Sequence variation in a minibinder against a carbon storage regulator

The target is the carbon storage regulator from Symmachiella.

Target sequence: MLVLTREVGQKVMFNGDIAATVSVIGRDFCDVNISHRDGRPISNVTLRIGMSRQELAHGVWGHLVRLTAQEKAHFAFEIPEGVTFAREA

Starting binder sequence: QSLYDLISKLFGKPVKNVSEKEAREILNDFRKKIGVDDDDIEVFVDKMSEEQKNAVFEFLEKLQGKSPEIEKNKEEIFGSPEFAEILSFLDSQ

Co-folded model of the target and the binder:
Amino acid sequence: MLVLTREVGQKVMFNGDIAATVSVIGRDFCDVNISHRDGRPISNVTLRIGMSRQELAHGVWGHLVRLTAQEKAHFAFEIPEGVTFAREA
Amino acid sequence: QSLYDLISKLFGKPVKNVSEKEAREILNDFRKKIGVDDDDIEVFVDKMSEEQKNAVFEFLEKLQGKSPEIEKNKEEIFGSPEFAEILSFLDSQ
């Protein structure tokens, strides 16, 4: 499990190809855009405080843990063995 | 949603009688020992070093006191949703 903070526009890369980018931080939710590294869209996922984890990419699950003043989202990611992770601003 | 409530829920019993000032000092010490940035949390719970794990147990013992529940639940602590939420408080002071 990875506990990580992100702000709007910040992203996480999985396997060097799948980008999870924070697009909106609301009062009790966060929208995450899922795309390829080259920008091709895959999906949009809405994560809400108190909701169970959701699959963000194949085998990668996440949930929204906490929001700080609509500025920072705290995520808990479940990343399978063999999947690489990198932060990108 | 308080840090005390999360810790109490994690162990099923109340936090030791610690003042709010003492709790903030304990939290700040914990943050420094595990090496978390004040503004930017990144914690691989599954990849914590023994030093980081020891810092977690010291933190919990300072708030709960030494207890068999901490030793008995050692592996379960790191996999719990409550622990993930506790870690999220490290940047919001």
């Amino acid at each position: 499990m990875l506990v990580l903070t992100r702000e709007v526009g910040q992203k996480v890369m999985f396997n060097g190809d799948i980008a999870a980018t924070v697009s909106v931080i609301g009062r009790d939710f966060c929208d995450v855009n899922i795309s390829h590294r080259d920008g091709r869209p895959i999906s949009n996922v809405t994560l809400r405080i108190g909701m169970s984890r959701q699959e963000l990419a194949h085998g990668v699950w996440g949930h929204l843990v906490r929001l700080t003043a609509q500025e920072k989202a705290h995520f808990a990611f479940e990343i399978p063995e063999g999947v690489t992770f990198a932060r990108e601003a | 949603q308080s840090l005390y409530d999360l810790i109490s829920k994690l162990f099923g019993k109340p936090v030791k009688n610690v003042s709010e000032k003492e709790a903030r000092e304990i939290l700040n010490d914990f943050r420094k020992k595990i090496g978390v940035d004040d503004d930017d949390i990144e914690v691989f719970v599954d990849k914590m070093s023994e030093e980081q794990k020891n810092a977690v147990f010291e933190f919990l013992e300072k708030l709960q006191g030494k207890s068999p529940e901490i030793e008995k639940n050692k592996e379960e602590i790191f996999g719990s949703p409550e622990f993930a939420e506790i870690l999220s408080f490290l940047d919001s002071q």

All structures and outcomes described here are computed, and none rests on a measurement.

The first variant combines Val45Leu and Glu85Asp. Binder Val45 lies against target Met1 and shares a backbone hydrogen bond with it, while Glu85 touches target Val65. For this variant, the predicted affinity declines sharply, and the starting design remains the parent sequence. No reliable complex emerges. Leucine may crowd Met1, or aspartate may be too short for its site, but the two effects cannot be separated.

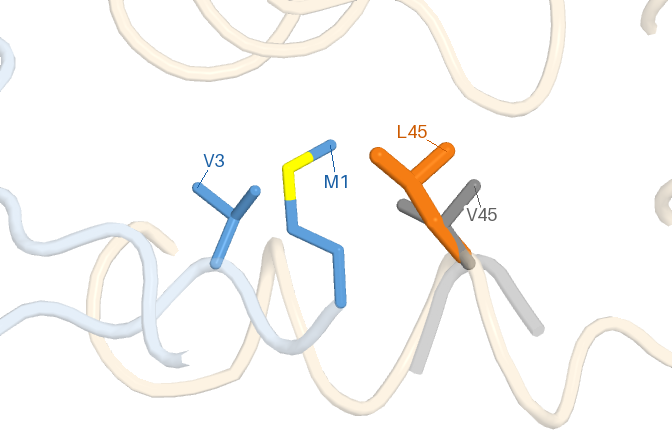
Val45Leu is laid onto the parent pose near target Met1 and Val3, with the old side chain gray, the new one orange and target residues blue. In every panel, a dashed line is a polar contact in that particular model; some don't hold up in repeat predictions, and the text doesn't count them.

Phe44Asn replaces a ring on the binder's strand that rests against target Leu2 and Phe85. Here, modelled binding gets better, and the mutation enters the parent sequence. Asn44 still touches Phe85 but not Leu2, and binder Glu42 loses contact with target Leu4. A large hydrophobic group seems unnecessary, although these losses do not explain the gain.

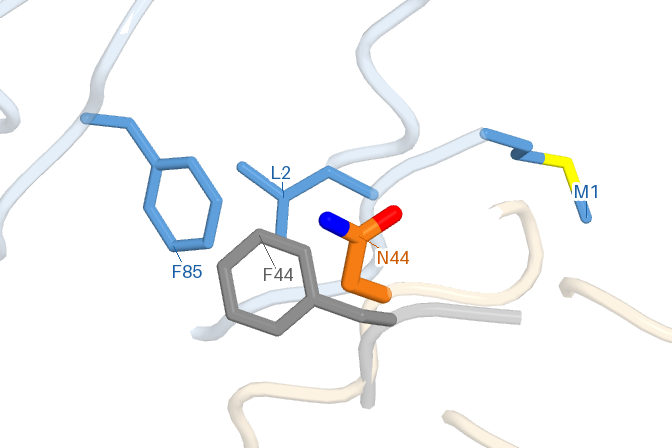
Phe44Asn is shown with target Met1, Leu2 and Phe85.

Ile41Glu and Glu42Ser come together. Binder Ile41 touches target Val3 and Thr5 and hydrogen bonds to the latter, while Glu42 lies against target Phe85 and forms a salt bridge with Arg87. Checked in silico, the pair looks like a major downgrade. The binding mode becomes uncertain, plausibly because a charge enters a nonpolar contact just as a salt bridge is removed.

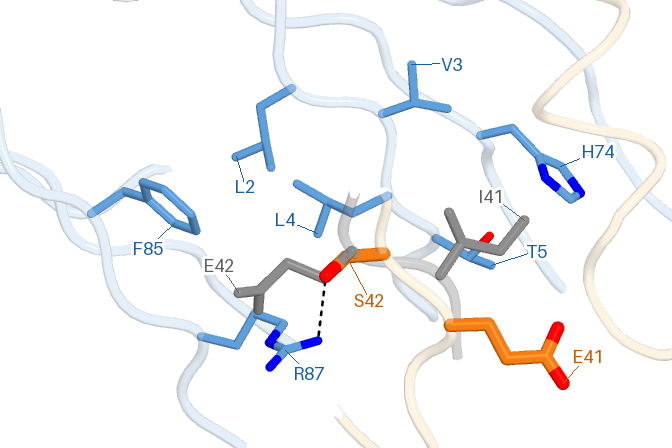
Ile41Glu and Glu42Ser appear with target residues including Val3, Thr5, Phe85 and Arg87.

Glu85Lys reverses the charge of the binder helix residue that touches target Val65. With lysine in place, the binder is predicted to roughly match the parent sequence, which is retained. Lys85 also touches Val65, suggesting that this contact uses the hydrocarbon stem common to both side chains.

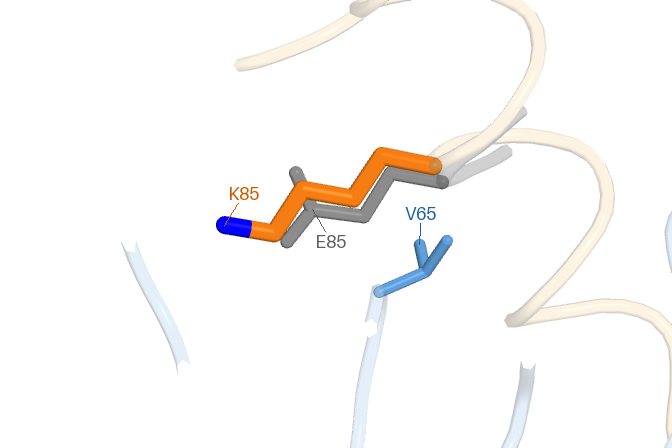
Glu85Lys is shown beside target Val65.

Phe78Ile alters a residue in the binder's fourth helix that only grazes target Met1. For this variant, the predicted affinity holds about steady, and Phe78 stays. Isoleucine is equally peripheral. Binder Phe89 loses contact with target Arg66, and binder Asp91 loses a salt bridge to target Lys72, so neither interaction seems essential.

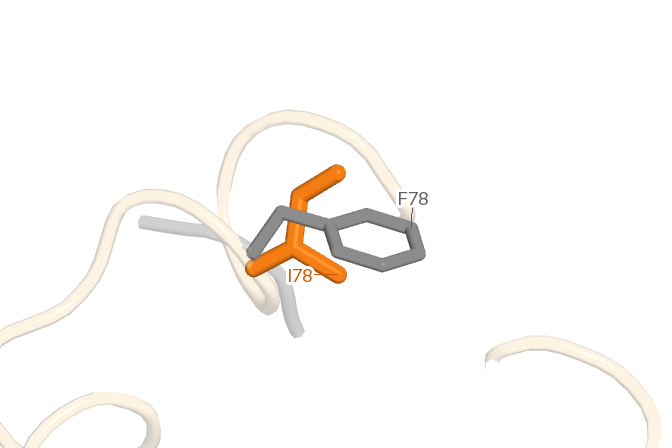
Phe78Ile is shown with no target residue close enough to draw.

The next variant pairs Glu42Arg with Glu85Leu. Binder Glu42 contacts target Phe85 and pairs with Arg87, while Glu85 touches target Val65. When it comes to this pair, modelled binding gets much worse. No dependable pose is found. Repulsion between the new arginine and target Arg87 is a likely cause, though the leucine may contribute.

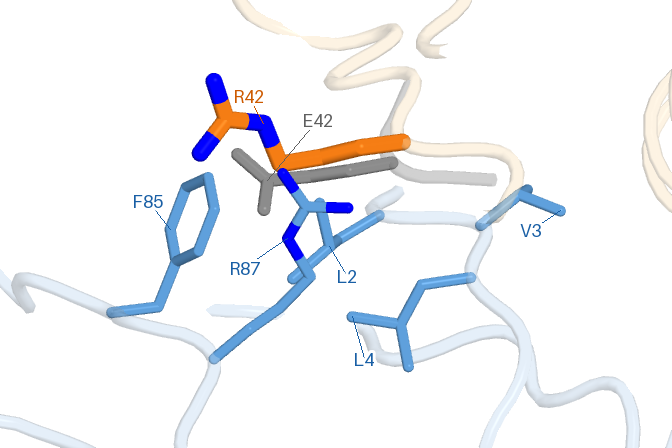
Glu42Arg appears with target residues including Leu4, Phe85 and Arg87.

Phe78Glu, Phe89Leu and Asp91Ala change three helical positions. Binder Phe78 brushes target Met1, Phe89 rests on target Arg66, and Asp91 meets target Lys72 and His74. In silico, the combination looks like a severe downgrade, and the binder cannot be placed with confidence. Glutamate at position 78 could disturb the binder's own packing while the other mutations trim its contacts.

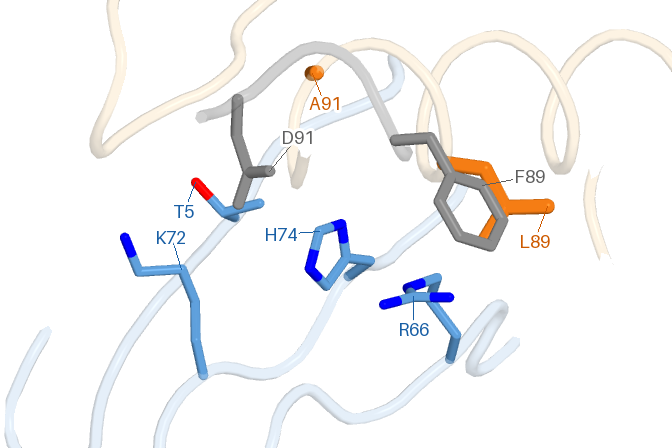
Asp91Ala and Phe89Leu are shown with target Thr5, Arg66, Lys72 and His74.

Another variant carries Val43Pro, Asp46Ser and Asp91Phe. Binder Val43 and Asp46 hydrogen bond to the backbones of target Val3 and Met1, respectively, and Asp91 contacts target Lys72 and His74. With these mutations, the binder is expected to fall far short of the parent sequence. Its placement is unresolved. Proline lacks an amide hydrogen and suits strand pairing poorly, making it a reasonable suspect among the three.

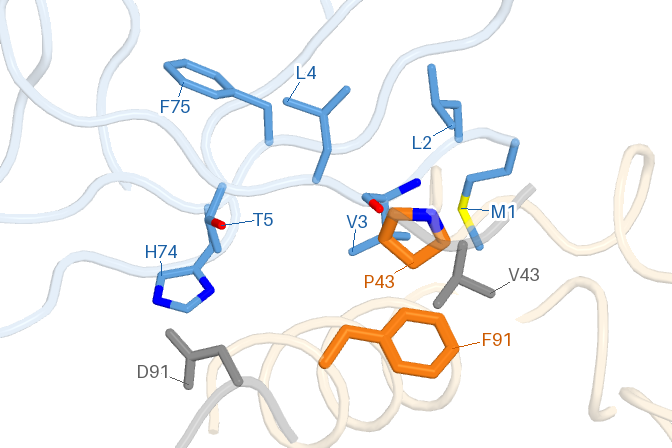
Asp91Phe and Val43Pro are laid onto the parent pose near target residues including Val3, Thr5 and His74.

Asp91Gln removes the charge from the binder residue that pairs with target Lys72 and touches His74. For this variant, the computed affinity is essentially unchanged, and Asp91 is kept. Glutamine still lies against His74 and hydrogen bonds to it and to target Thr68, while binder Phe89 leaves target Arg66. The new bonds may offset the lost salt bridge.

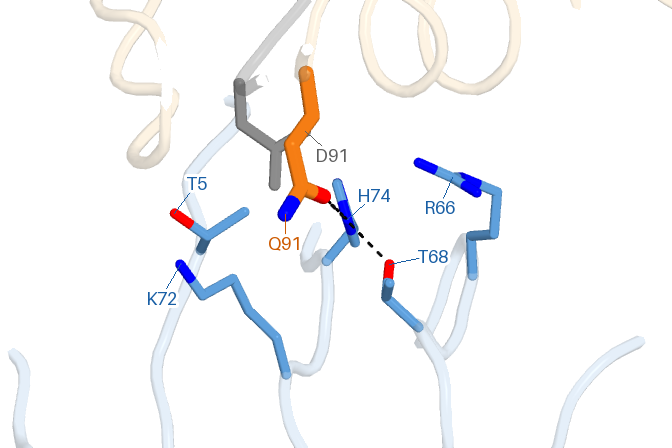
Asp91Gln appears with target Thr5, Arg66, Thr68, Lys72 and His74.

Asp40Glu, Ser88Lys and Phe89Tyr are made together. Binder Asp40 hydrogen bonds to target Thr5, Ser88 nestles against target Arg66 and His74 with backbone hydrogen bonds to both, and Phe89 touches Arg66. In this case, predicted binding gets far worse, and no convincing complex forms. A long, positive lysine beside Arg66 may be unfavorable, but it is not tested alone.

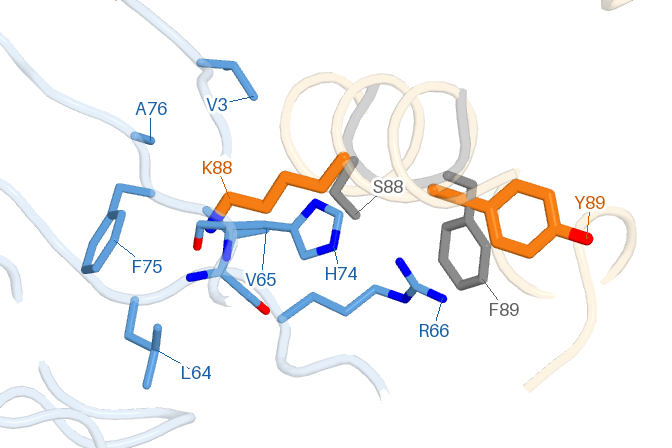
Ser88Lys and Phe89Tyr are laid onto the parent pose near target residues including Val65, Arg66 and His74.

Asp46Trp replaces the binder loop residue that hydrogen bonds to the backbone of target Met1. Checked computationally, it looks like a large step down. Tryptophan makes only glancing contact with Met1, and the hydrogen bond is gone. The start of the target chain probably favors a small polar partner over a bulky ring.

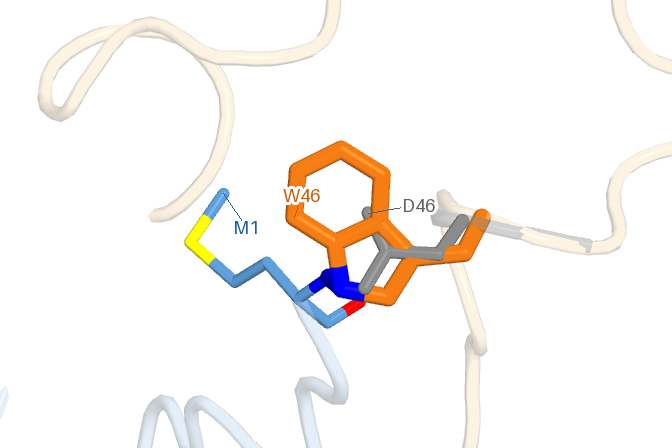
Asp46Trp is shown beside target Met1.

Ile41Val is combined with Pro81Ser. Binder Ile41 contacts target Val3 and Thr5, whereas Pro81 has no consistent partner on the target. With both in place, the binder is predicted to outbind the parent sequence, and both are carried forward. Val41 keeps the Val3 contact and backbone pairing with Thr5, and Ser81 adds a hydrogen bond to target His63. Binder Glu42 regains target Leu4, while Ser88 no longer presses against target Arg66. The added bond or a better seated strand could account for the gain.

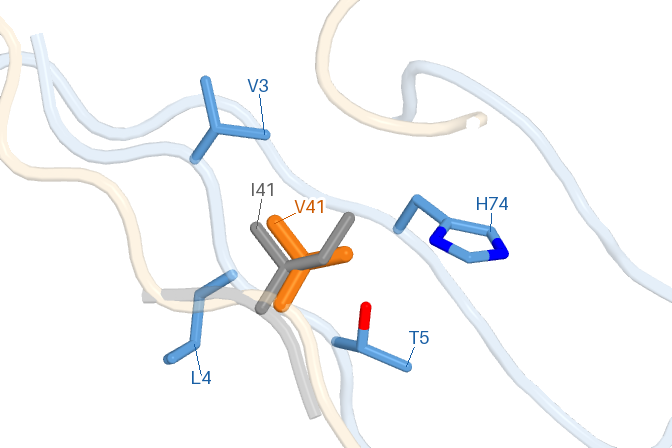
Ile41Val appears with target Val3, Leu4, Thr5 and His74.

Val41Gln, Val43Asp and Glu85Lys follow. The two binder valines pair with the backbone of target Thr5 and Val3, respectively, and Glu85 touches target Val65. For this variant, the predicted affinity drops steeply, leaving no trustworthy pose. Since Glu85Lys alone is tolerated in an earlier parent, the polar replacements for the valines are the likelier cause.

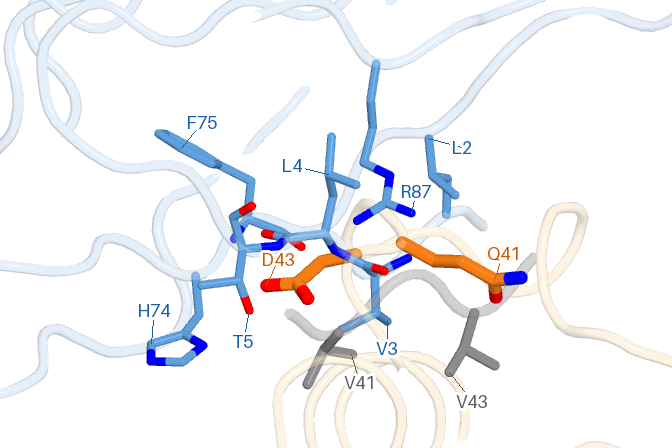
Val41Gln and Val43Asp are laid onto the parent pose near target residues including Val3, Leu4 and Thr5.

Val41Asp and Glu42Ala alter adjacent binder residues. Val41 meets target Val3 and Thr5, and Glu42 spans target Leu4, Phe85 and Arg87. With this pair, modelled binding gets worse. Asp41 hydrogen bonds to Thr5 and takes over the Arg87 salt bridge, and binder Asp91 gains a bond to Thr5. However, Ala42 touches only Arg87, and binder Asn44 loses Phe85. The new polar contacts apparently do not repay the lost packing.

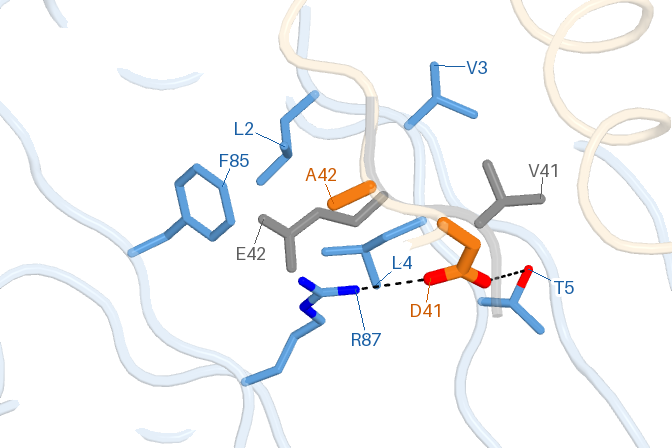
Val41Asp and Glu42Ala are shown with target residues including Leu4, Thr5, Phe85 and Arg87.

Leu6Val, Leu63Phe and Glu76Lys lie in three different binder helices, at positions without steady target contact. In silico, the set looks like an upgrade, and it joins the parent sequence. None of the new residues engages the target, and binder Asp40 now approaches the like charge of target Glu7. The contacts do not explain the improvement, which may arise within the binder's fold.

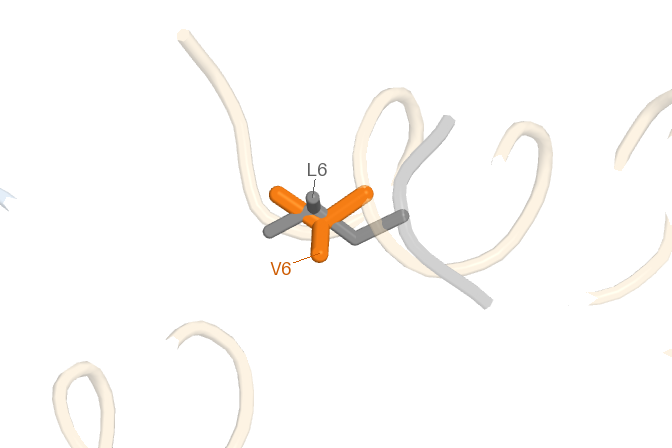
Leu6Val is shown with no target residue near enough to draw.

Phe78Leu accompanies Glu85Met. Binder Phe78 skims target Met1, and Glu85 now rests against target Arg66. With these mutations, the binder is expected to perform about like the parent sequence, and neither is adopted. Leu78 remains marginal, and Met85 lies against target Val65, perhaps exchanging one contact for another of similar value.

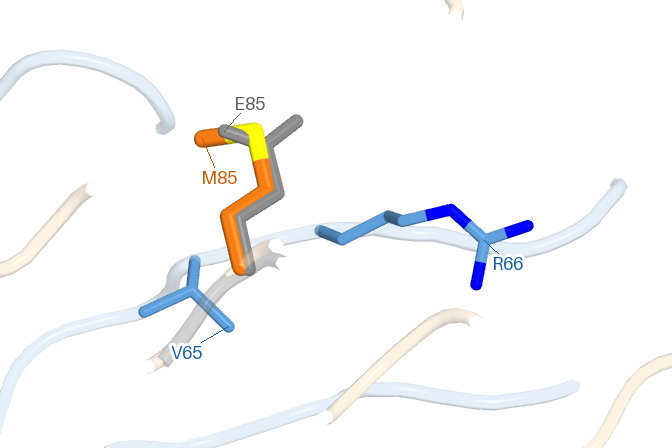
Glu85Met appears with target Val65 and Arg66.

Val43Ser changes the binder strand residue whose backbone pairs with target Val3. For this variant, the predicted affinity declines greatly. Ser43 preserves the pairing, but binder Val41 loses a hydrogen bond to target Thr5, and Asp91 loses a salt bridge to target Arg66. Binder Asp40 trades target Glu7 for added contacts with Arg87, and Glu42 reaches target Leu2. Valine favors strand conformations more than serine does, so it may hold this whole segment in position.

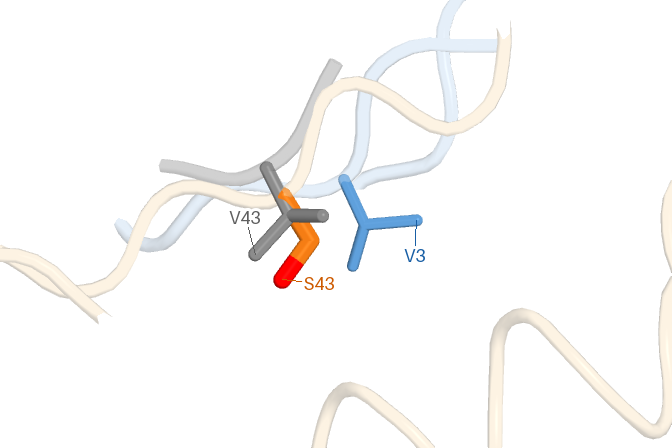
Val43Ser is shown beside target Val3.

The best design overall carries Leu6Val, Ile41Val, Phe44Asn, Leu63Phe, Glu76Lys and Pro81Ser. It is predicted to bind far better than the starting design, and its interface is modelled with confidence.

Final binder sequence: QSLYDVISKLFGKPVKNVSEKEAREILNDFRKKIGVDDDDVEVNVDKMSEEQKNAVFEFLEKFQGKSPEIEKNKEKIFGSSEFAEILSFLDSQ

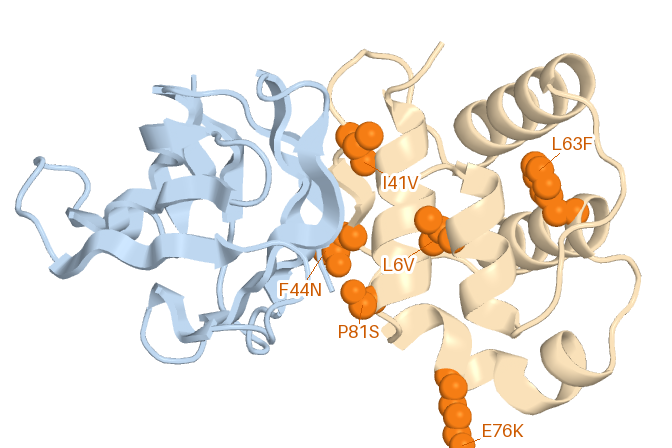
The final complex has the target in pale blue and the binder in pale orange, with side chains that differ from the start as orange spheres.

The predictions favor a binder whose residues 41, 43 and 45 pair backbone to backbone with target Thr5, Val3 and Met1, with valine at all three positions. Alongside them, they favor glutamate at 42 to cover target Leu4 and Phe85 and pair with Arg87, asparagine over phenylalanine at 44, and aspartate at 46 to bond with the Met1 backbone. Binder Asp40 adds salt bridges to target Arg6 and Arg87.

The binder's last helix supplies the other contact surface. In the favored design, Ala84 and Leu87 cover target Met1 and Val3, Ser81 bonds to target His63, and a small Ser88 fits beside target Arg66 and His74. Position 85 accepts long, flexible side chains of differing charge, and position 91 accepts aspartate or glutamine. The predictions argue most directly against serine at 43 and tryptophan at 46. On the weaker evidence of combined mutations, they also discourage polar residues at 41, loss of glutamate at 42, proline or aspartate at 43, and lysine at 88.